Antibody variants against a Methylobacterium ArsR family regulator

The target is an ArsR family transcriptional regulator from an unclassified Methylobacterium, possibly just one domain of it.

Target sequence: MHKLAPSSLSRLRTLAATGPRFYQISVYMRRLETLGLVVGTGRARPAEDSAEYEITASGRQELIERYGAS

Starting antibody Fv, numbered sequentially along each chain: VH: EVQLLESGGGLVQPGGSLRLSCAASGFTFSEYTMNWVRQAPGKGLEWVSSITWDGSYTYYADSLKGRFTISRDNSKNTLYLQMNSLRAEDTAVYYCARYQRGASLIWGQGTLVTVSS VL: QSVLTQPPSASGTPGQRVTISCTGTSSFNIGKVGVSWYQQLPGTAPKLLIYGDDKRPSGVPNRFSGSKSGTSASLAISGLRSEDFADYYCGTVDISRRTFVFGGGTRLEIK

Here is the predicted structure of the unmutated complex.
């Protein structure tokens, strides 16, 4: 299991539940992306300093290891 | 409805240049990463290049060796491919494609580039 | 060569089910991001059939389905029809190189 801040875990769980979402570009989203748990969809809104992310298979596996299958 | 319409293909001699255009409509063009993909006659699909939504980053297939330049004009909803030092092996249908969620592409109609003496 | 391997051809009979595989090489993990599938009818542009491993865009019949397990993705076509004669490509993003990659394509024959 990776060492993740609670807010990073919250974002990851939200992405698993909702599908792709826009988030402001941040150290938390960069951390998730560096770990391969999320990926950018190639869509962005520069005026809001945000990009659209989606969860990866590795991100889903991380949640399963922490919280079980669901 | 997403629509992508390529133009600018044609017959050109080896060593020549062409500029391809792709007119986009039906979506907010300035929000999306865009791509060029080509297909030589009777061959498979080959990714050529991509450009981020604001044009700040560009990426190219290694085989191009700096001969092609991708660009975009978000005020005109248009994607471009400048192709220089053309070779016979660049003969292909060139497709404009929008990258999107799920690692996927939405395709234009294509424009044929023929490089021949 | 592509980091995605597809069989060069597949065949089936009308009404049957066929599957087409797309396998990452040992150095390429196809499981990192979604896999997409494209149908290319003769003389036409590719058309998106499946995105994100198993999702269908609007207008694609449910007889087309996708799946992914381990290092392999699969496109299944049930209820084969003569109009399914086409080339089928898998694709995905290579995050580390910041490129998009395609399999070599599979020519589906209806016998």
């Amino acid at each position: 299991m990776h060492k993740l801040a609670p807010s990073s875990l919250s974002r990851l769980r939200t992405l698993a539940a909702t599908g792709p979402r826009f988030y402001q570009i941040s150290v938390y989203m960069r951390r998730l992306e560096t770990l391969g748990l999320v990926v950018g969809t190639g869509r962005a809104r520069p005026a809001e300093d945000s990009a659209e992310y989606e969860i990866t298979a590795s991100g889903r596996q991380e949640l399963i290891e922490r919280y079980g299958a669901s | 409805e997403v629509q992508l319409l390529e133009s600018g293909g044609g017959l050109v001699q080896p060593g020549g240049s062409l500029r391809l255009s792709c007119a986009a409509s039906g979506f907010t063009f300035s929000e999306y990463t865009m791509n060029w993909v080509r297909q030589a006659p009777g061959k498979g699909l080959e990714w050529v290049s991509s450009i981020t939504w604001d044009g700040s980053y560009t990426y190219y297939a290694d085989s191009l060796k700096g001969r092609f330049t991708i660009s975009r004009d978000n005020s005109k909803n248009t994607l471009y491919l400048q192709m220089n030092s053309l070779r016979a092996e660049d003969t292909a249908v060139y497709y404009c494609a929008r990258y999107q969620r799920g690692a996927s592409l939405i395709w234009g109609q294509g424009t044929l580039v023929t490089v021949s003496s | 060569q592509s980091v995605l391997t597809q069989p060069p051809s597949a065949s089936g009979t009308p009404g049957q089910r066929v599957t087409i595989s797309c396998t990452g090489t040992s150095s390429f993990n196809i499981g990192k991001v979604g896999v997409s599938w494209y149908q290319q009818l003769p003389g036409t542009a590719p058309k998106l059939l499946i995105y994100g491993d198993d999702k269908r865009p609007s207008g694609v019949p449910n007889r087309f389905s996708g799946s992914k397990s381990g290092t392999s993705a699969s496109l299944a076509i049930s209820g084969l029809r003569s109009e399914d004669f086409a080339d089928y490509y898998c694709g995905t993003v290579d995050i580390s190189r910041r490129t998009f990659v395609f399999g070599g394509g599979t020519r589906l024959e209806i016998k």

All structures and binding effects here come from computation, and none has been measured.

The first design swaps heavy-chain Arg101 to His and Gly102 to Asn, and is predicted to fall far below the starting antibody, which remains the working design. Arg101 lay against target Pro20 and Thr41, while the Gly102 backbone hydrogen-bonded to target Glu54. The variant has no reliable pose, so either swap could be responsible.

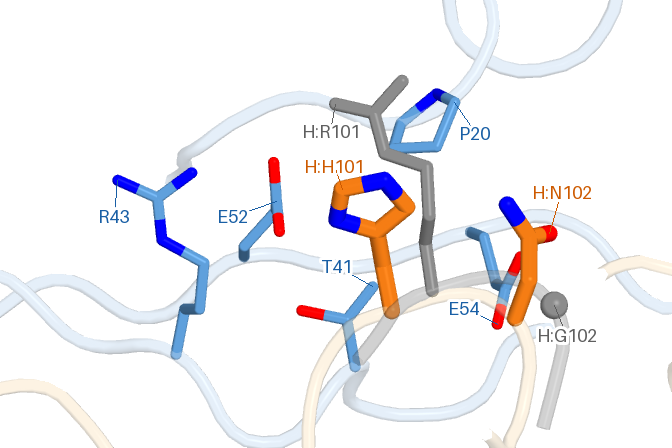
Heavy-chain Arg101 to His and Gly102 to Asn near target Pro20, Thr41 and Glu54, with old side chains gray, new ones orange and target residues blue. The close-ups each come from a single predicted structure, whose polar contacts are dashed; the text follows the consensus of the predictions, so the two can differ.

Next come heavy-chain Glu31 to Asp, Tyr32 to Gln and Arg101 to Gln, with light-chain Gly31 to Ser. Predicted binding drops sharply, and no convincing complex forms. Glu31 made salt bridges to target Arg43 and Arg45, and Tyr32 hydrogen-bonded to and rested on Arg43. Shortening the acid and removing the ring may undo that grip, though Arg101 is lost too.

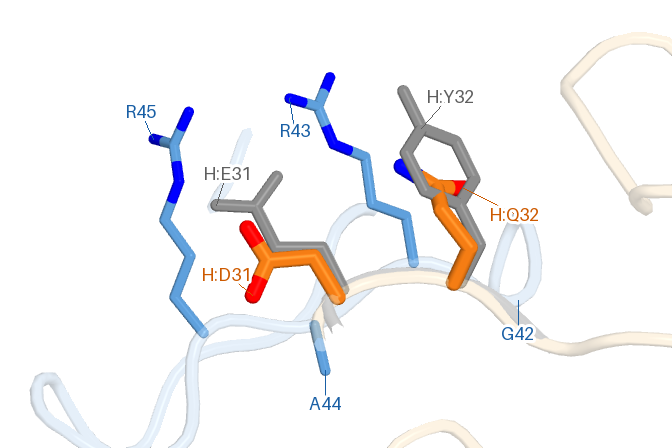
Heavy-chain Glu31 to Asp and Tyr32 to Gln, overlaid on the earlier pose near target Arg43 and Arg45.

Heavy-chain Trp53 to Gly is predicted to favor binding, and joins the working design. The CDR-H2 tryptophan covered target Gly42, Ala44 and Pro46. Glycine makes no lasting contact, but neighboring heavy-chain Asp54 now meets Pro46. Perhaps the ring fits imperfectly in this pose, and removing it lets the loop settle.

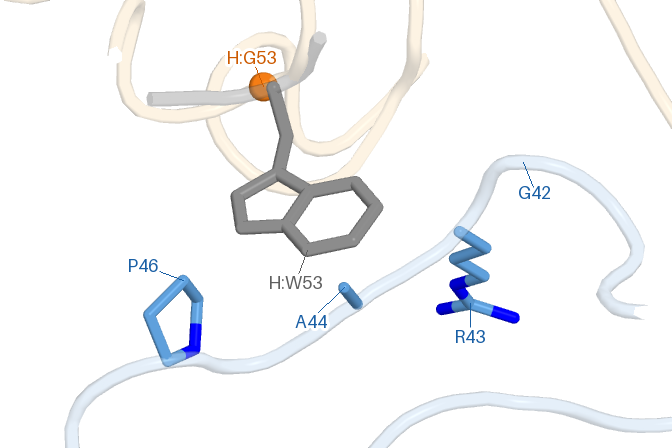
Heavy-chain Trp53 to Gly beside target Gly42, Ala44 and Pro46.

A design bearing heavy-chain Thr33 to Val, Asp54 to Asn and Ala103 to Gly, plus light-chain Arg98 to Lys, is predicted to do far worse than the working design. Thr33 hydrogen-bonded to target Gly42 and Asp54 touched Pro46, while the other two made little or no contact. Without a dependable pose, the loss cannot be traced to one swap.

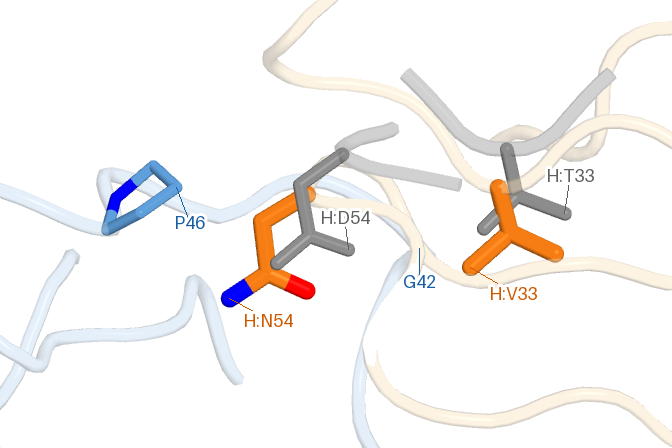
Heavy-chain Thr33 to Val and Asp54 to Asn near target Gly42 and Pro46.

After heavy-chain Tyr32 to Met, modelled binding is weaker. Methionine still lies against target Arg43, but the hydrogen bond is gone, as is the ring. Flat aromatic faces pair well with arginine, and a flexible chain is probably a poor substitute.

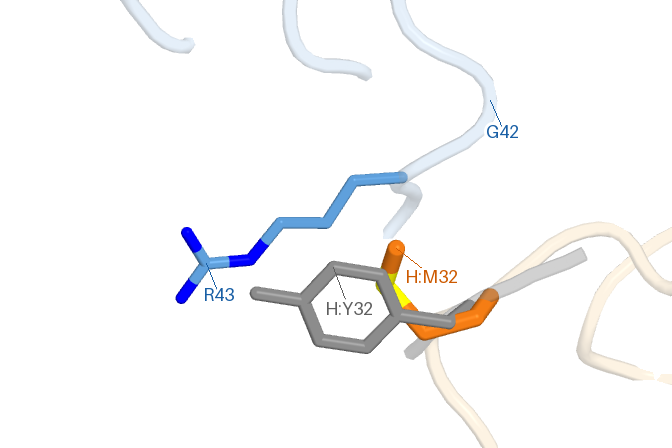
Heavy-chain Tyr32 to Met beside target Gly42 and Arg43.

Heavy-chain Thr33 to Ser is computed to be unfavorable. Serine keeps both hydrogen bonds to target Gly42 and still sits against it, so the contacts do not explain the drop. Threonine's extra methyl may fill space or steady CDR-H1.

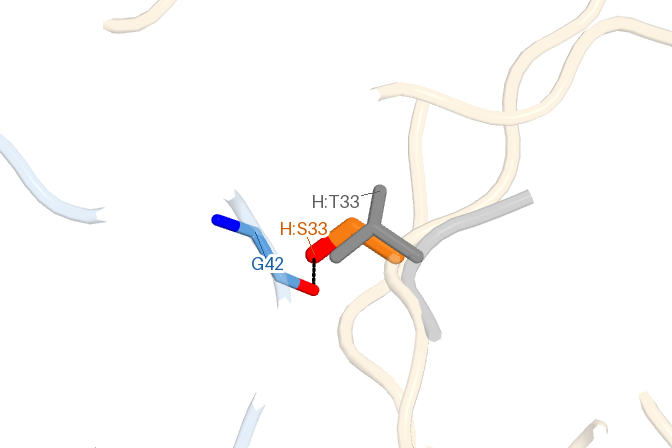
Heavy-chain Thr33 to Ser at target Gly42.

The design with heavy-chain Ser30 to Ile, Arg101 to Gly and Gly102 to Glu, plus light-chain Gly31 to Asp, is predicted to trail the working design badly and finds no clear pose. Ser30 and Gly31 only grazed the target, so the CDR-H3 swaps are likelier causes. They remove the side chain lying on target Pro20 and Thr41 and put an acid near target Glu54.

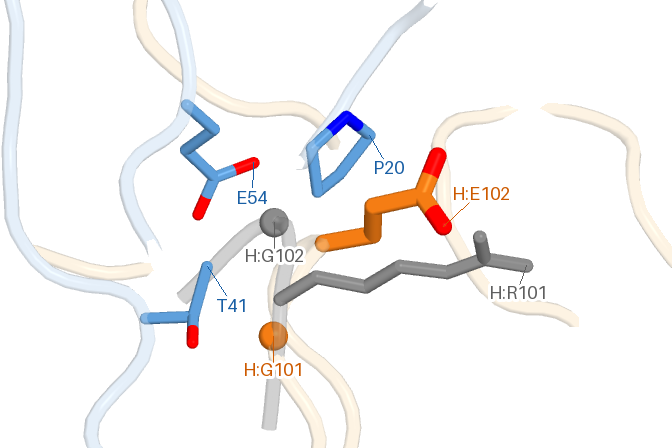
Heavy-chain Arg101 to Gly and Gly102 to Glu near target Pro20, Thr41 and Glu54.

With heavy-chain Thr33 to Lys and light-chain Lys32 to Ile, predicted binding is reduced. Lys33 keeps the backbone pairing with target Gly42 but loses threonine's side-chain hydrogen bond, and heavy-chain Glu31 gains packing on target Arg43. Ile32 merely brushes target Thr56 and Ala57. A long, charged residue may suit the spot at Gly42 poorly, although neither swap is isolated.

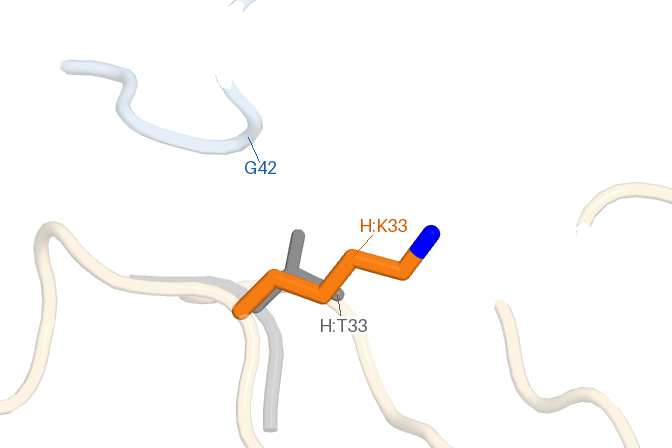
Heavy-chain Thr33 to Lys at target Gly42.

Heavy-chain Thr33 to Arg, Asp54 to Tyr and Gly102 to Tyr, together with light-chain Gly34 to Ser, are predicted to be strongly unfavorable. The three heavy-chain swaps add bulk where small residues met target Gly42, Pro46 and Glu54. Crowding is plausible, but the pose is too uncertain to show it.

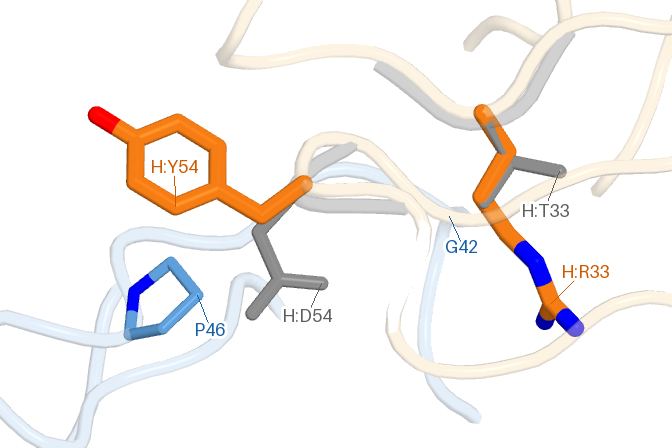
Heavy-chain Thr33 to Arg and Asp54 to Tyr, overlaid on the earlier pose near target Gly42 and Pro46.

The design bearing heavy-chain Tyr32 to Trp and light-chain Lys32 to Thr is predicted to outperform the working design, and both swaps carry forward. Like methionine, tryptophan contacts target Arg43 without a hydrogen bond, but it offers a broad aromatic face. In CDR-L1, lysine only skimmed target Thr56, whereas threonine rests on it and forms a backbone hydrogen bond with Ala57. Either change could supply the gain.

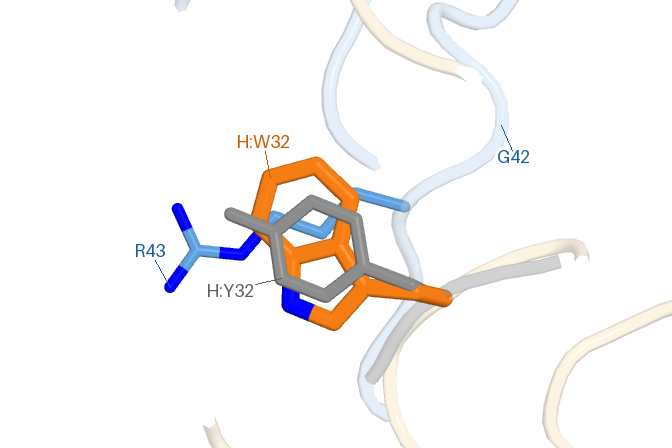
Heavy-chain Tyr32 to Trp beside target Gly42 and Arg43.

Computed binding falls after heavy-chain Asp54 to Phe. Both residues touch target Pro46, so the ring gains no new partner. The contacts leave the loss unexplained, though aspartate may better support the CDR-H2 turn.

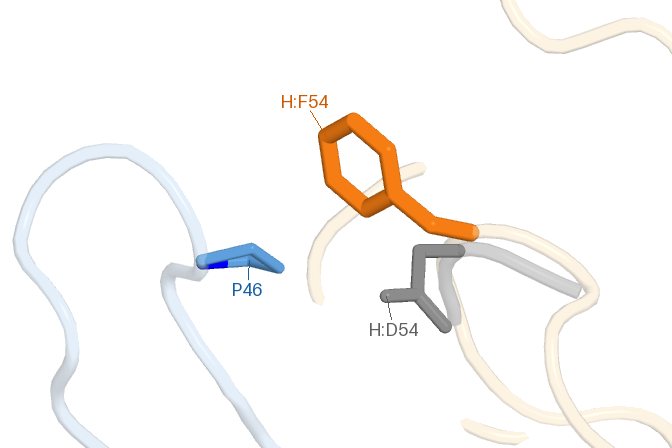
Heavy-chain Asp54 to Phe beside target Pro46.

Heavy-chain Glu31 to Val, Thr33 to Val and Gly53 back to Trp, with light-chain Thr32 back to Lys, are predicted to be favorable together, and all four enter the working design. The pose shifts. Val31 gives up the salt bridges to target Arg43 and Arg45, keeps the backbone bond to Ala44 and packs against Pro46. Val33 lacks threonine's hydroxyl but retains its branched shape and the backbone bond to target Gly42. Trp53 now covers target Ile25, Ala44 and Pro46, while heavy-chain Asp54 leaves Pro46.

Heavy-chain Trp32 also reaches target Gly42, and Arg101 adds a backbone bond to target Thr41. Light-chain Lys32 keeps the bond to target Ala57 but loses the packing on Thr56. No single swap earns the credit, but the shifted pose may give Trp53 a better nonpolar seat than it had when removing it helped.

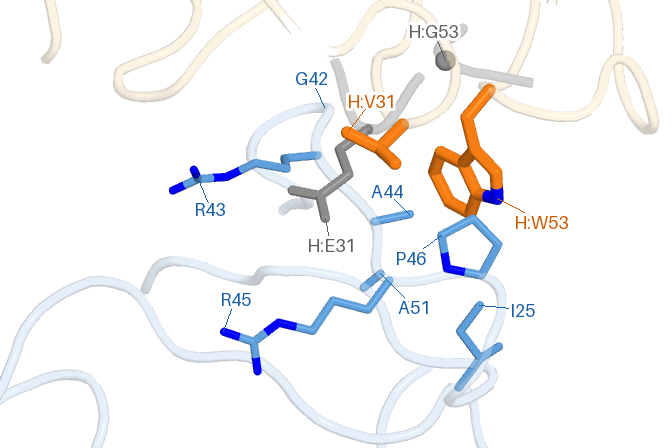
Heavy-chain Glu31 to Val and Gly53 to Trp near target Ile25, Arg43, Ala44, Arg45 and Pro46.

The design with heavy-chain Ala103 to Leu is predicted to beat the working design, and replaces it. Alanine hardly reached target Glu54, whereas leucine extends from CDR-H3 to target Val39, probably burying more nonpolar surface on that strand. The backbone bond from light-chain Lys32 also moves from target Ala57 to Ser58.

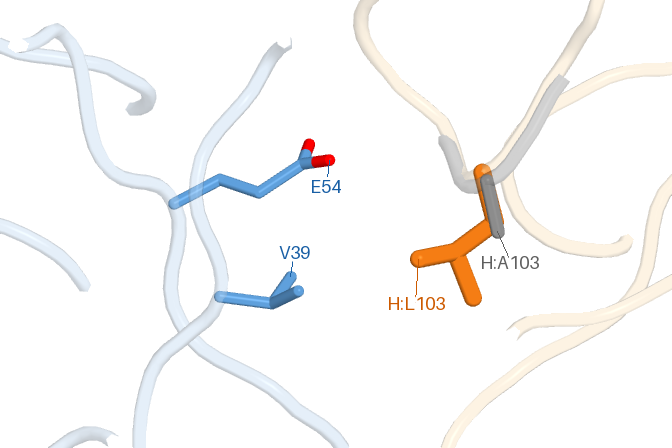
Heavy-chain Ala103 to Leu near target Val39 and Glu54.

Modelled binding collapses after heavy-chain Ser30 to Tyr, Arg101 to His and Gly102 to Leu, with light-chain Val33 to Met. No trustworthy pose emerges. Ser30 and Val33 were peripheral, so suspicion again falls on CDR-H3, where Arg101 held target Pro20 and Thr41 and Gly102 bonded to Glu54.

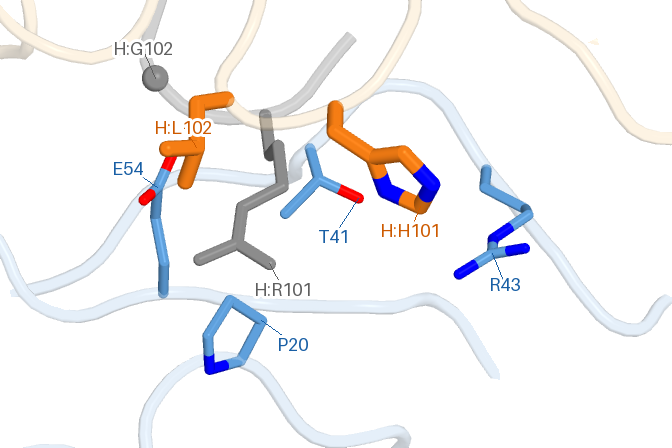
Heavy-chain Arg101 to His and Gly102 to Leu near target Pro20, Thr41 and Glu54.

Heavy-chain Trp32 to Asp with light-chain Arg98 to Leu is predicted to be highly unfavorable, leaving no credible complex. Arg98 scarcely touched target Thr34, while Trp32 covered Gly42 and Arg43. Losing the ring is the likelier cause, even though an acid might seem a natural partner for arginine.

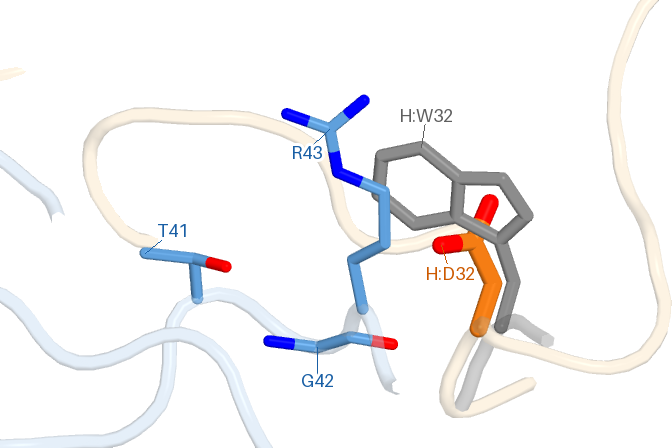
Heavy-chain Trp32 to Asp, overlaid on the earlier pose near target Gly42 and Arg43.

The design bearing light-chain Ile95 to Asp is predicted to underperform the working design. This CDR-L3 isoleucine sat on target Gly36 and Val39. Aspartate loses both contacts and just grazes target Glu33, a like charge, so the patch seems to prefer a hydrophobic partner. Heavy-chain Arg101 also slips off target Pro20.

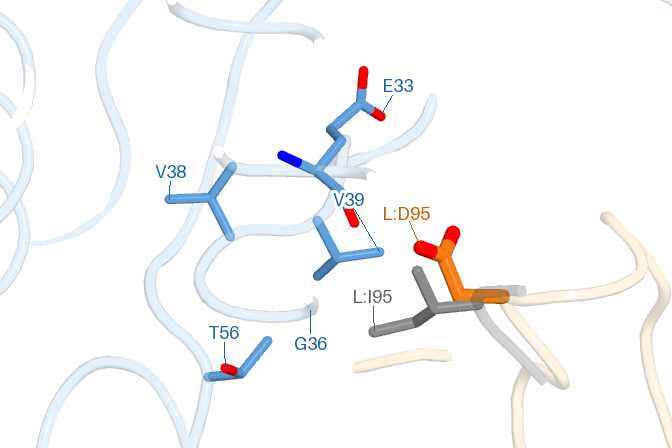
Light-chain Ile95 to Asp near target Glu33, Gly36 and Val39.

Predicted binding is essentially unchanged after heavy-chain Ser30 to Thr, which is not kept. Both residues sit at the rim, only glancing target Pro46. Heavy-chain Arg101 loses target Pro20 here too, suggesting that this contact alone matters little.

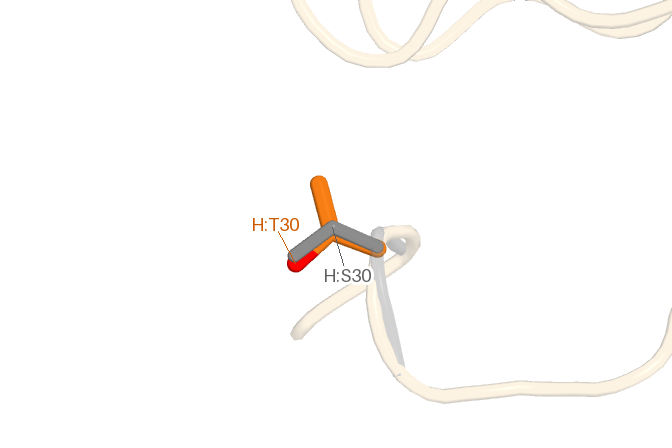
Heavy-chain Ser30 to Thr, with no target residue close enough to draw.

The best design overall is the one that gained Leu103. It has a confidently modelled interface and is predicted to bind far better than the start, from which it differs by heavy-chain Glu31 to Val, Tyr32 to Trp, Thr33 to Val and Ala103 to Leu.

Its sequence: VH: EVQLLESGGGLVQPGGSLRLSCAASGFTFSVWVMNWVRQAPGKGLEWVSSITWDGSYTYYADSLKGRFTISRDNSKNTLYLQMNSLRAEDTAVYYCARYQRGLSLIWGQGTLVTVSS VL: QSVLTQPPSASGTPGQRVTISCTGTSSFNIGKVGVSWYQQLPGTAPKLLIYGDDKRPSGVPNRFSGSKSGTSASLAISGLRSEDFADYYCGTVDISRRTFVFGGGTRLEIK

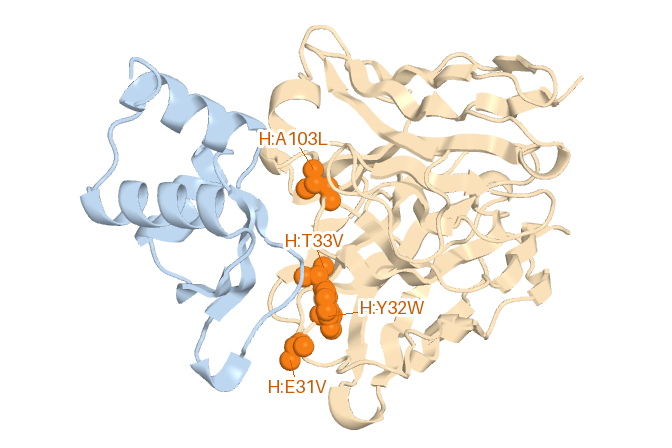
The whole final complex, with the target pale blue, the binder pale orange and side chains that differ from the start as orange spheres.

Against this target, the predictions favor backbone hydrogen bonds along Gly40 to Ala44, surrounded by nonpolar packing. Heavy-chain Val31, Val33, Tyr99 and Arg101 supply those bonds. The heavy chain does best with an aromatic at 32 against target Arg43 and a small branched residue at 33 against Gly42. Heavy-chain Val31 and Trp53 suit the surface around target Pro46 in the shifted pose, where the original salt bridges appear dispensable. Target Val39 favors hydrophobic partners, here heavy-chain Leu103 and light-chain Ile95.

The predictions also favor keeping heavy-chain Arg101 and Gly102 beside target Thr41 and Glu54: every design changing either fared far worse, though neither was changed alone. They argue against an acid at light-chain 95, phenylalanine at heavy-chain 54, loss of the ring at heavy-chain 32 and, less certainly, long basic side chains at heavy-chain 33.